A Minibinder Against a PilZ Domain-Containing Protein from Gammaproteobacteria

The target is a PilZ domain-containing protein from an unclassified gammaproteobacterium; many PilZ domains sense the bacterial messenger cyclic di-GMP. The binder is a minibinder of 82 residues. Every structure and every binding effect described here was computed, not measured, and whether any of these designs truly binds is unknown.

Target sequence: MPATPGVQRQIAFVSTLPAEHYHQLELLLFFNGRQDRVRNGIVTAIDRYGPPEILVEGKTLRVRVAGPTEAQCLFAIEREGKASRPIGVILYLRDSFERITVLHLVIDEAYAAGGPRARYNLLLRLVQAVRRVARCTSGIRHVELLYSQHRPRAAFA
Starting binder sequence: GPTVKAEYNPKKRRLRLIYRDGKRIIYVSLHFSQTGRFAIVIMYEGEKVALGSFKVEELKKNAKTPEELVEFLYEKLKPQLQ

In silico complex, binder last:
Amino acid sequence: MPATPGVQRQIAFVSTLPAEHYHQLELLLFFNGRQDRVRNGIVTAIDRYGPPEILVEGKTLRVRVAGPTEAQCLFAIEREGKASRPIGVILYLRDSFERITVLHLVIDEAYAAGGPRARYNLLLRLVQAVRRVARCTSGIRHVELLYSQHRPRAAFA
Amino acid sequence: GPTVKAEYNPKKRRLRLIYRDGKRIIYVSLHFSQTGRFAIVIMYEGEKVALGSFKVEELKKNAKTPEELVEFLYEKLKPQLQ
Repeated sequence: MPATPGVQRQIAFVSTLPAEHYHQLELLLFFNGRQDRVRNGIVTAIDRYGPPEILVEGKTLRVRVAGPTEAQCLFAIEREGKASRPIGVILYLRDSFERITVLHLVIDEAYAAGGPRARYNLLLRLVQAVRRVARCTSGIRHVELLYSQHRPRAAFA
Repeated sequence: GPTVKAEYNPKKRRLRLIYRDGKRIIYVSLHFSQTGRFAIVIMYEGEKVALGSFKVEELKKNAKTPEELVEFLYEKLKPQLQ
């Protein structure tokens, strides 16, 4: 049988996350370092759709937004040997017949620009994973990032 | 001295603060995680917006009043508001 296992880092994209990762997912979504490239998108998504929520369903996790909007998510998982951890989340929804809109896009600091694993291009790969979903979805013609849309100024009463 | 008006929306897990110090007005919203341990913070001053994430424990250690909380957050976020 092949091959001596080496400890090598691999990245997988999955639609659900094992429930044991709840704390790591919470940190990823709610306690991140600087992510300057996605800052305006995160502000816009929270203004429109509220903060992300972790939904526990049996032994798995999903991420959604509060309110009536139904969203889907993909996770990036870093695997090293038998160890794994979530390193990215992209949350998206179909907001018209022809369009998927990305609501949240969050990556681990190590994979962000300037981090030790920036060479993996994780941010781009998450967007590309959603584009692949879009190409396989009848009727979809666009994938848009929320930060590329007009951003309304928040109002306080 | 500075004043703060505060509103908490429990359904949205959102705390809004309006800080006034003379003509200076800073708007802050804190969006808490479901466990309450972390917050995403959005701060507005004039036409500028800043975003940060904080442990709630750190916020409690560094601020005893709503005015102190806004001032602490401003010191952390002001590079984005310049």

The site poses a mixed chemical problem. The target offers a greasy surface built from Phe30, Phe31, Ile42, Val43 and Ile46, but sets charged groups around it: the acids Glu26, Asp47 and Glu53, and the base Arg39. A binder must cover the first while answering the second. In the starting model, the binder's Phe38, Ile40, Ile42, Val49 and Leu51 lay against the greasy surface. Its Arg13 and Arg37 formed salt bridges with Glu53 and Glu26, its Tyr44 hydrogen-bonded to Asp47, and its Gln80 hydrogen-bonded to Arg39. In each trial below, substitutions were made in the best design so far, called the baseline.

1. The trial made one substitution, Ser53→Asn, on the binder's fifth strand. It was favored by the calculation, and the new design became the baseline. Ser53 had packed against target Phe31 and hydrogen-bonded to the backbone of Asn32. Asn53 hydrogen-bonded to the backbone of Phe30 instead and packed against both Phe30 and Phe31. The larger side chain, still polar, probably covered more of this edge.

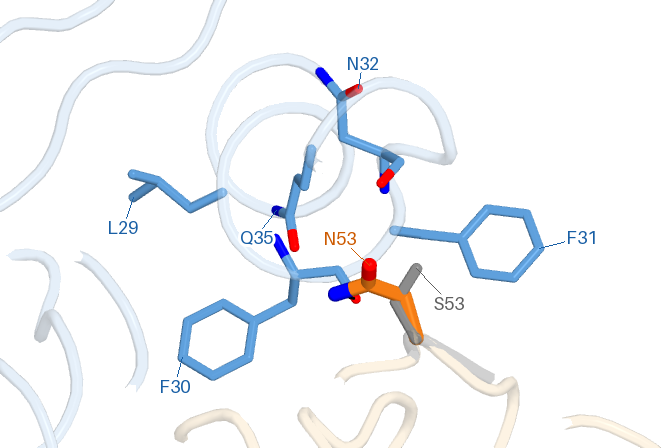
Close-up of Ser53→Asn, with the old side chain in gray, the new one in orange and the target's residues, including Phe30, Phe31 and Asn32, in blue. The close-ups each come from a single predicted structure, whose polar contacts are dashed; the text counts only contacts that most of the models share.

2. Arg24→Glu reversed a charge on the third strand. The substitution was expected to enhance affinity, and it was carried forward. Neither Arg24 nor Glu24 had a steady contact with the target. Elsewhere, the backbone of Val49 gained a hydrogen bond to target Arg39, while Ser33 lost its hydrogen bond to Glu26 and its packing on Glu26 and Phe30. These contacts do not explain the gain.

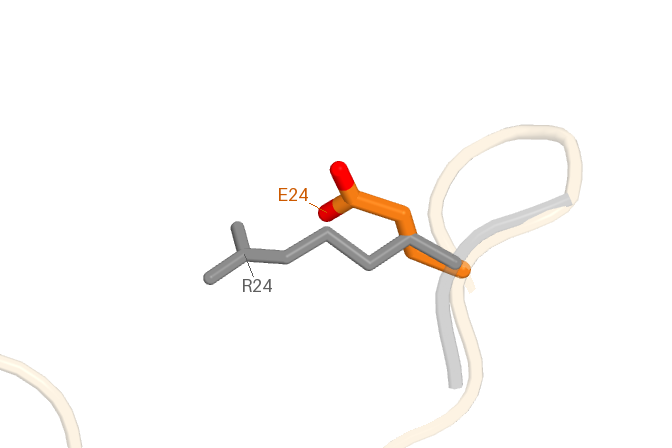
Close-up of Arg24→Glu, where no target residue is close enough to be drawn.

3. Ser29→Thr + Asn53→Ser + Phe72→Tyr combined changes on the third strand, the fifth strand and the second helix. The set was favored by the calculation and became the baseline, which now carried Glu24, Thr29, Ser53 and Tyr72. Ser53, the starting residue restored, kept the hydrogen bond to the backbone of Phe30 and the packing on Phe30 and Phe31. Ser29 had only grazed target Phe156, and Thr29 had no steady contact; position 72 had none before or after. The Val49 backbone hydrogen bond to Arg39 disappeared. The contacts leave the improvement unexplained, and it cannot be assigned to any one substitution.

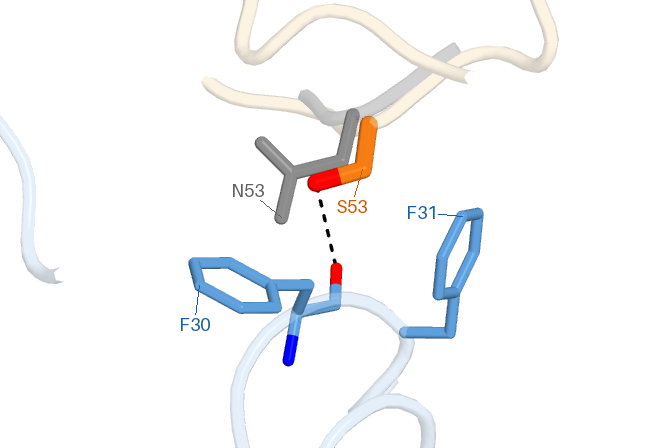
Close-up of Asn53→Ser beside target residues Phe30 and Phe31.

4. Arg16→Gln + Glu24→Arg + Phe38→Tyr altered the second, third and fourth strands. Together they were strongly disfavored by the calculation, so the baseline stood. Gln16 gained packing on target Phe156, and Tyr38 kept Phe38's contacts with Glu26, Phe30 and Phe31. Position 24 still touched nothing steadily. Tyr44 lost its packing on Val43, and Val49 its packing on Arg39. Tyrosine's added polarity may have suited the greasy surface poorly, but the trial does not separate the three changes.

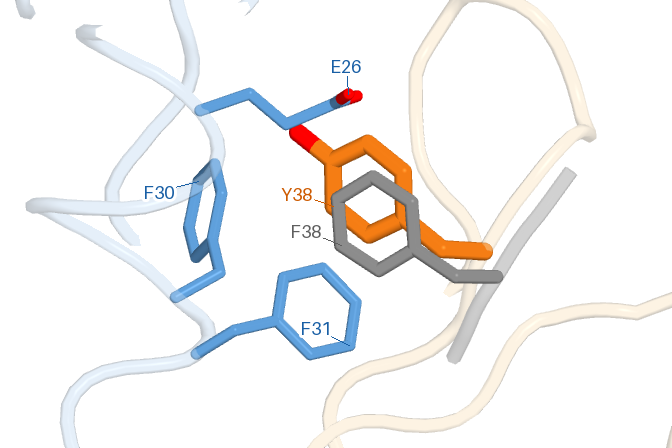
Close-up of Phe38→Tyr with target residues Glu26, Phe30 and Phe31.

5. Arg13→Tyr replaced a basic residue on the second strand. It was expected to reduce affinity greatly, and the baseline was kept. Arg13 had formed a salt bridge with target Glu53, whereas Tyr13 scarcely met that acid. Losing the positive charge is the likely main cost, since tyrosine cannot replace the salt bridge. Tyr44's packing on Val43 and Val49's packing on Arg39 were lost as well.

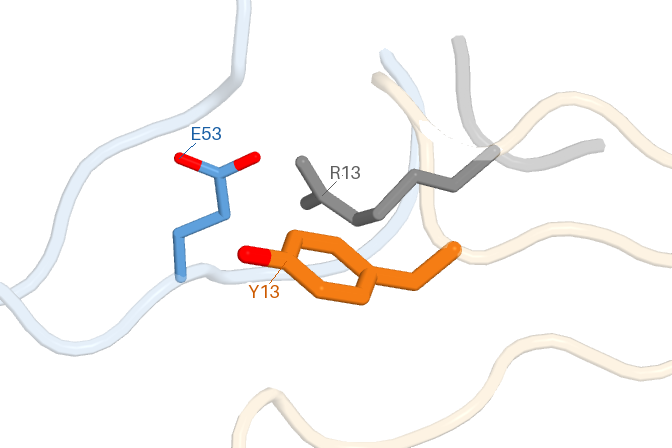
Close-up of Arg13→Tyr beside target residue Glu53.

6. Arg37→Lys + Glu47→Arg + Ser53→Gly changed two loop residues and one on the fifth strand. The set was disfavored by the calculation, though not drastically, and was not carried forward. Lys37 kept its charge but lost the salt bridge to target Glu26. Arg47 came close to the target's Arg151, where like charges would repel. Gly53, with no side chain to offer, lost the hydrogen bond to Phe30's backbone and most of its packing. The binder also shifted, and Ser33 regained contacts with Glu26 and Phe30. The individual costs cannot be separated.

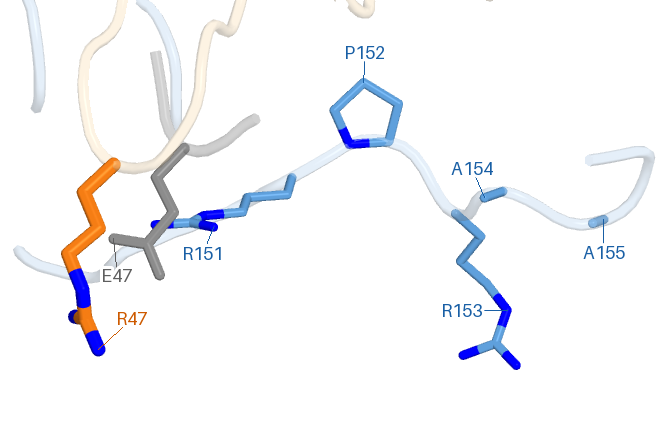
Close-up of Glu47→Arg with target residues including Arg151, Pro152 and Arg153.

7. Arg13→Asn + Arg37→His + Ala50→Val removed two arginines and enlarged a small residue on the fifth strand. A large loss of affinity was predicted, leaving the baseline unchanged. Neither Asn13 nor His37 made a steady contact, so the salt bridges to target Glu53 and Glu26 both vanished. Val50 also lost Ala50's slight touch on Arg39. Ser33 gained a hydrogen bond to Glu26, which evidently did not compensate. The missing charge pairs are a plausible cause, but Ala50→Val may have contributed.

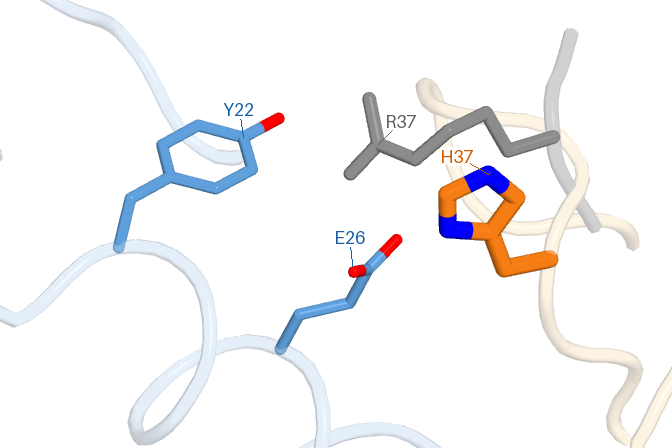
Close-up of Arg37→His with target residues Tyr22 and Glu26.

8. Thr35→His + Ile40→Met + Tyr44→Leu changed a loop residue and two on the fourth strand. The combination was heavily disfavored by the calculation and was dropped. Tyr44 had packed on target Val43 and hydrogen-bonded to Asp47; Leu44 packed on Pro152 and Phe156 instead. Met40 kept Phe30 and added Ile46 and Pro52, while His35 lost Thr35's faint contact with Tyr22. Leucine has no polar group with which to answer Asp47, which may account for part of the loss.

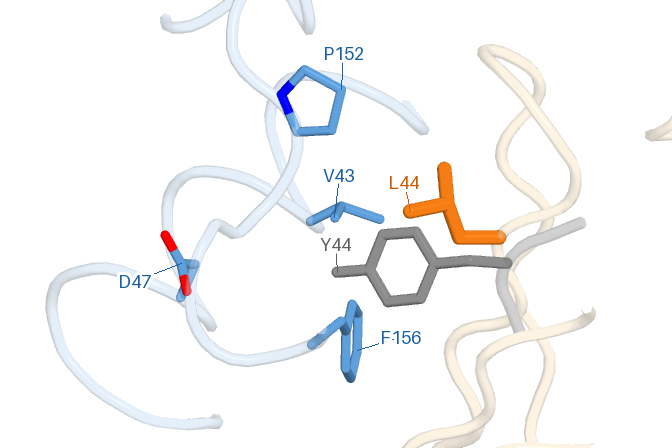
Close-up of Tyr44→Leu with target residues Val43, Asp47, Pro152 and Phe156.

9. Ala50→Gly trimmed a single methyl group from the fifth strand. Even so, affinity was expected to fall sharply, and the baseline remained. Ala50 had only brushed target Arg39, and Gly50 did not touch it steadily. The wider changes were mixed: Arg16 and Ser33 gained hydrogen bonds, while Tyr44, Val49 and Ser53 lost packing on Val43, Arg39 and Phe30 respectively. The direct contact was too slight to explain so large an effect.

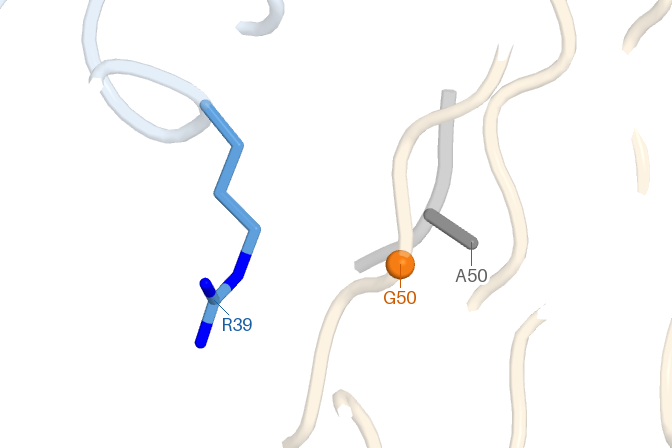
Close-up of Ala50→Gly beside target residue Arg39.

10. Thr35→Met + Arg37→Phe + Phe38→Lys rewrote a loop and the start of the fourth strand. This trio was strongly disfavored by the calculation and was not kept. Lys38 formed a salt bridge with target Glu26 but gave up Phe38's packing on Phe30 and Phe31. Phe37 made no steady contact, losing Arg37's own salt bridge to Glu26, and Met35 made none either. Moving the charge to position 38 probably left the greasy surface poorly covered, although the three effects remain entangled.

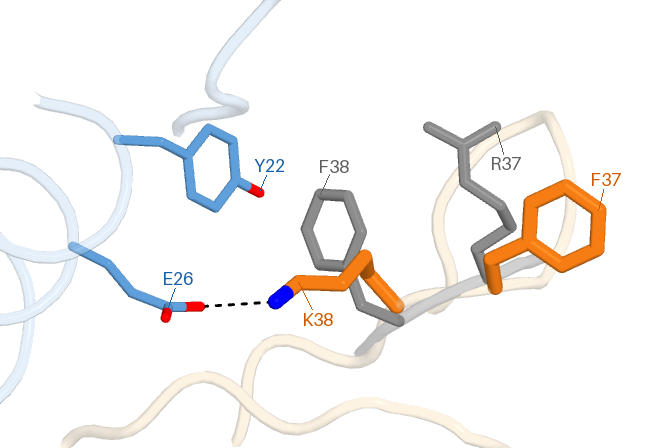
Close-up of Arg37→Phe and Phe38→Lys near target residues Tyr22 and Glu26, with the earlier binder laid onto the new pose.

11. Arg13→Gln + Arg37→Gln + Phe54→Met removed both charge-pairing arginines and an aromatic residue on the fifth strand. Affinity was expected to drop greatly, so the baseline stood. The model gave no dependable placement for this variant, and its new contacts cannot be read. In the baseline, the arginines had paired with target Glu53 and Glu26, while Phe54 had only grazed Phe31. Glutamine is polar but uncharged, so loss of both salt bridges is a reasonable partial explanation.

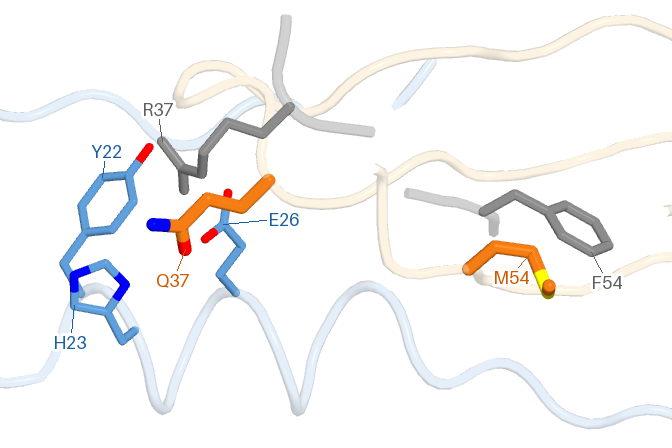
Close-up of Arg37→Gln and Phe54→Met with target residues Tyr22, His23 and Glu26.

12. Gln80→Asp placed an acid on the second helix. It was expected to weaken binding severely, and the baseline was retained. Gln80 had hydrogen-bonded to target Arg39 and packed against it. Asp80 formed a salt bridge with the target's Arg34, and its backbone hydrogen-bonded to Arg39. The binder shifted, however, losing the Arg37 salt bridge to Glu26 and packing by Tyr44 and Val49. The new charge pair apparently did not repay those losses.

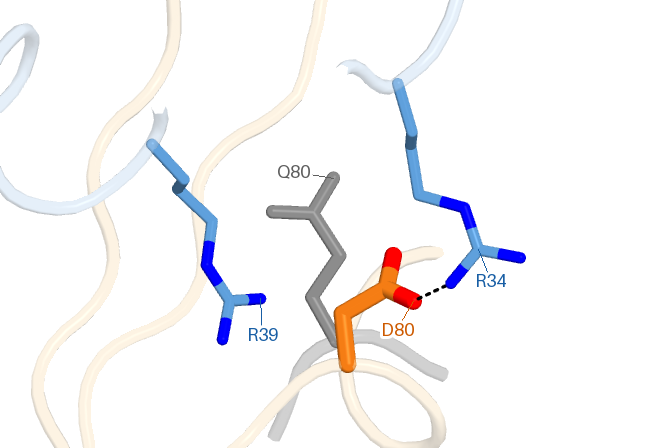
Close-up of Gln80→Asp with target residues Arg34 and Arg39.

13. Arg13→Gln + Phe38→Val + Leu51→Tyr altered the second, fourth and fifth strands. The calculation strongly disfavored the set, which was not adopted. Again no trustworthy arrangement emerged, so only the old contacts can be discussed: Arg13 with target Glu53, Phe38 with Glu26, Phe30 and Phe31, and Leu51 with Arg39 and Ile42. Valine is smaller than phenylalanine and probably covers less greasy surface, but the blame cannot be divided among the three.

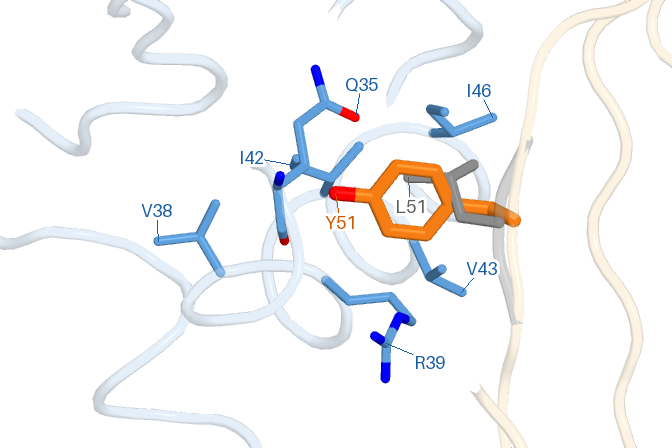
Close-up of Leu51→Tyr, laid onto the earlier design's pose, with target residues including Arg39, Ile42 and Val43.

14. Gln34→Arg introduced a positive charge in a binder loop. Affinity was predicted to fall greatly, and the baseline was kept. Gln34 had packed on target Glu53, but Arg34 merely brushed Ile54 and formed no salt bridge. The binder shifted; Ser33 and Thr35 gained hydrogen bonds to Glu26, while Tyr44 and Val49 lost packing on Val43 and Arg39. The larger side chain may not have fitted the existing arrangement.

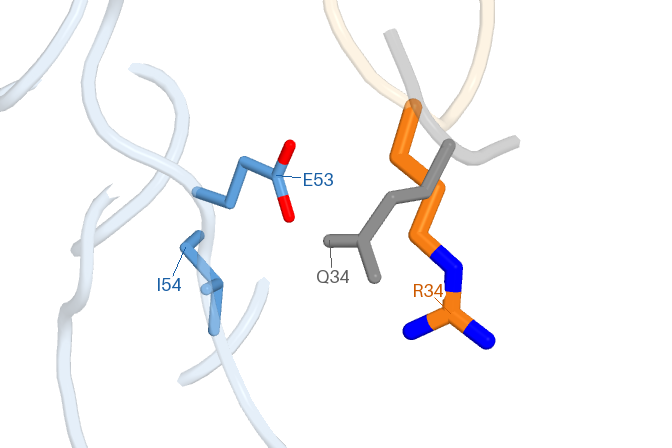
Close-up of Gln34→Arg with target residues Glu53 and Ile54.

15. Phe38→Trp enlarged the aromatic side chain on the fourth strand. Alone, it was strongly disfavored by the calculation, and it was not carried forward. Trp38 kept the contacts with target Glu26, Phe30 and Phe31 and even added Leu27. Yet the Arg37 salt bridge to Glu26 was lost, as was packing by Tyr44 on Val43 and Val49 on Arg39. The extra bulk may have disturbed these neighbors.

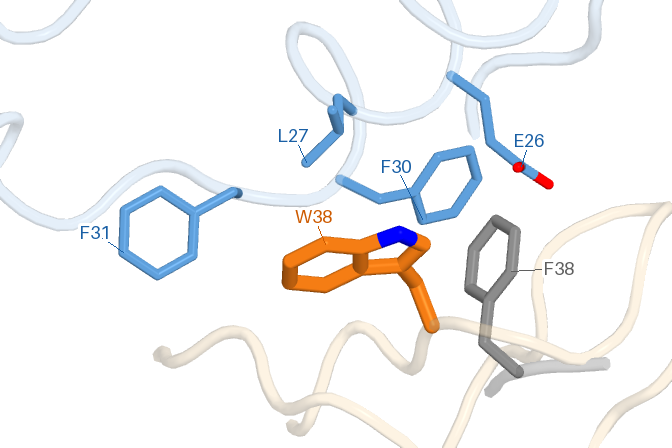
Close-up of Phe38→Trp with target residues Glu26, Leu27, Phe30 and Phe31.

16. Gln34→Lys + Phe38→Tyr + Val49→Ser combined a loop change with two strand changes. A large reduction in affinity was expected, and the baseline did not change. Lys34 formed a salt bridge with target Glu53, but Tyr38 lost Phe31, and Ser49 only lightly touched Arg39 and Val43, where Val49 had packed. Putting smaller or more polar groups against greasy residues may have outweighed the added charge pair.

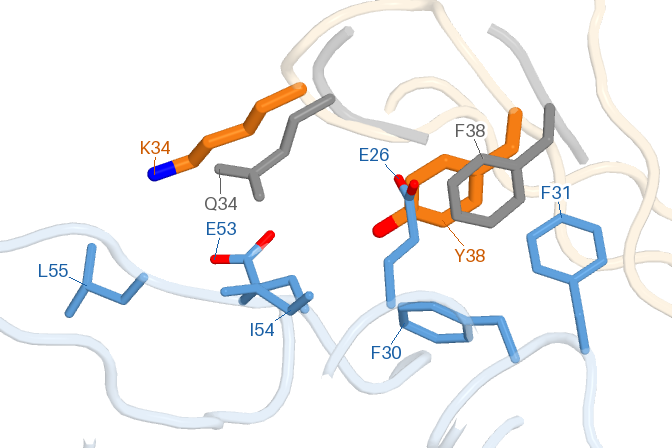
Close-up of Gln34→Lys and Phe38→Tyr with target residues including Glu26, Phe30, Phe31 and Glu53.

17. Glu47→Asp shortened an acidic loop residue. The calculation put it level with the baseline, and it was not carried forward. Neither acid made a steady contact with the target. Val49 exchanged its packing on Arg39 for a backbone hydrogen bond to the same residue. Since the negative charge was preserved and nothing direct was lost, a neutral result seems reasonable.

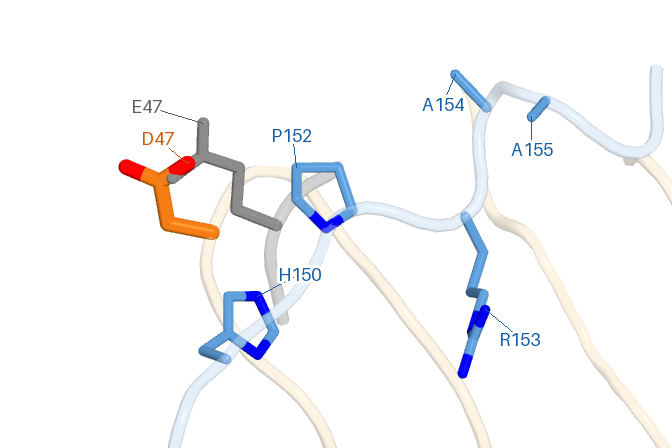
Close-up of Glu47→Asp with target residues including Pro152, Arg153 and Ala154.

18. Arg13→Asp + Arg37→Ser + Ser53→Lys changed the second strand, a loop and the fifth strand. The set was expected to reduce affinity greatly and was rejected. The model offered no reliable pose. Asp13 would bring a negative charge to the position that had paired with target Glu53, and Ser37 could not maintain a salt bridge with Glu26. These charge changes probably contributed, while the effect of Lys53 remains unresolved.

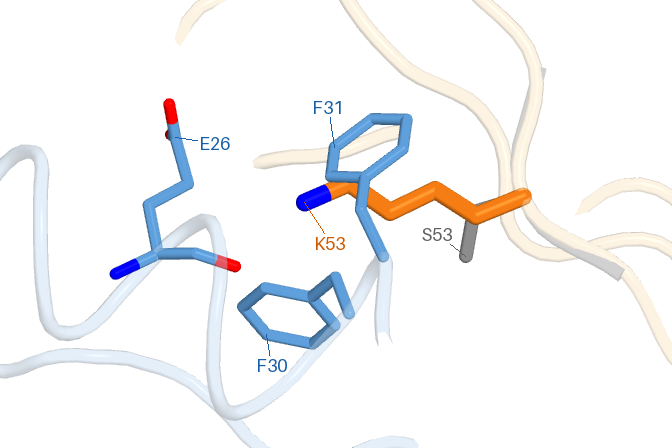
Close-up of Ser53→Lys, laid onto the earlier design's pose, with target residues Glu26, Phe30 and Phe31.

19. Gln80→Trp put a large aromatic residue on the second helix. It was strongly disfavored by the calculation, so the baseline stood. Trp80 barely met target Arg39, losing both the hydrogen bond and the packing of Gln80. The Arg37 salt bridge to Glu26 also went, with packing by Tyr44 and Val49. Tryptophan's bulk probably suited this spot less well than glutamine.

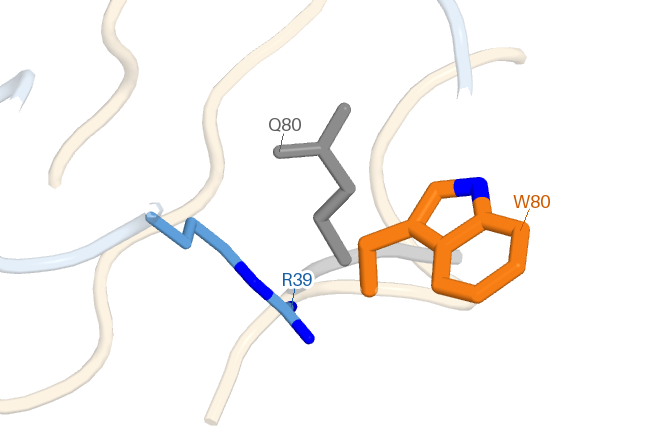
Close-up of Gln80→Trp beside target residue Arg39.

The best design was therefore the one reached in trial 3. It differed from the start by Arg24→Glu + Ser29→Thr + Phe72→Tyr, and its predicted affinity was far better.

Final binder sequence: GPTVKAEYNPKKRRLRLIYRDGKEIIYVTLHFSQTGRFAIVIMYEGEKVALGSFKVEELKKNAKTPEELVEYLYEKLKPQLQ

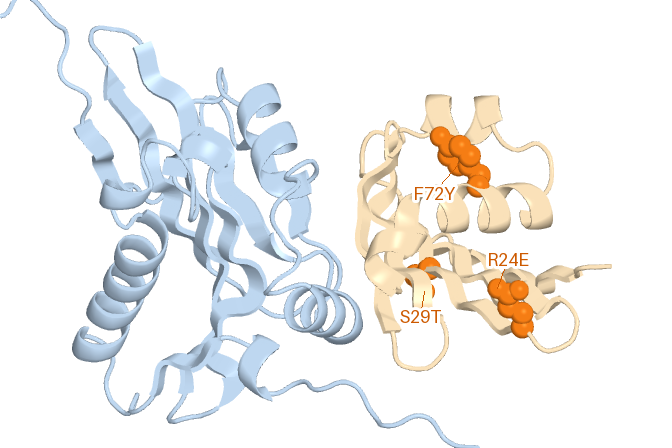
The whole final complex, with the target in pale blue, the binder in pale orange and the side chains that differ from the start as orange spheres.

What this target wants, according to the predictions, is a greasy center held by matched polar contacts. Position 13 favors arginine, facing Glu53; tyrosine alone was costly, and no set that replaced this arginine was favored. Arginine also appears preferable at position 37, facing Glu26, though it was never tested alone. Position 38 favors phenylalanine over tryptophan, while tyrosine, valine and lysine fared badly only in combinations. Position 80 favors glutamine against Arg39, and position 34 favors glutamine over arginine. Position 50 favors alanine over glycine.

Position 53 accepted both serine and asparagine, small polar residues that reach the backbone of Phe30. Tyr44, Val49 and Leu51 look worth keeping, with less certainty, because their replacements came in groups. The predictions advise against giving up the arginine charges, enlarging side chains in settled contacts, or trusting that a new salt bridge will repay lost packing. They also favored glutamate at position 24, away from any steady contact, a reminder that the visible interface does not explain everything.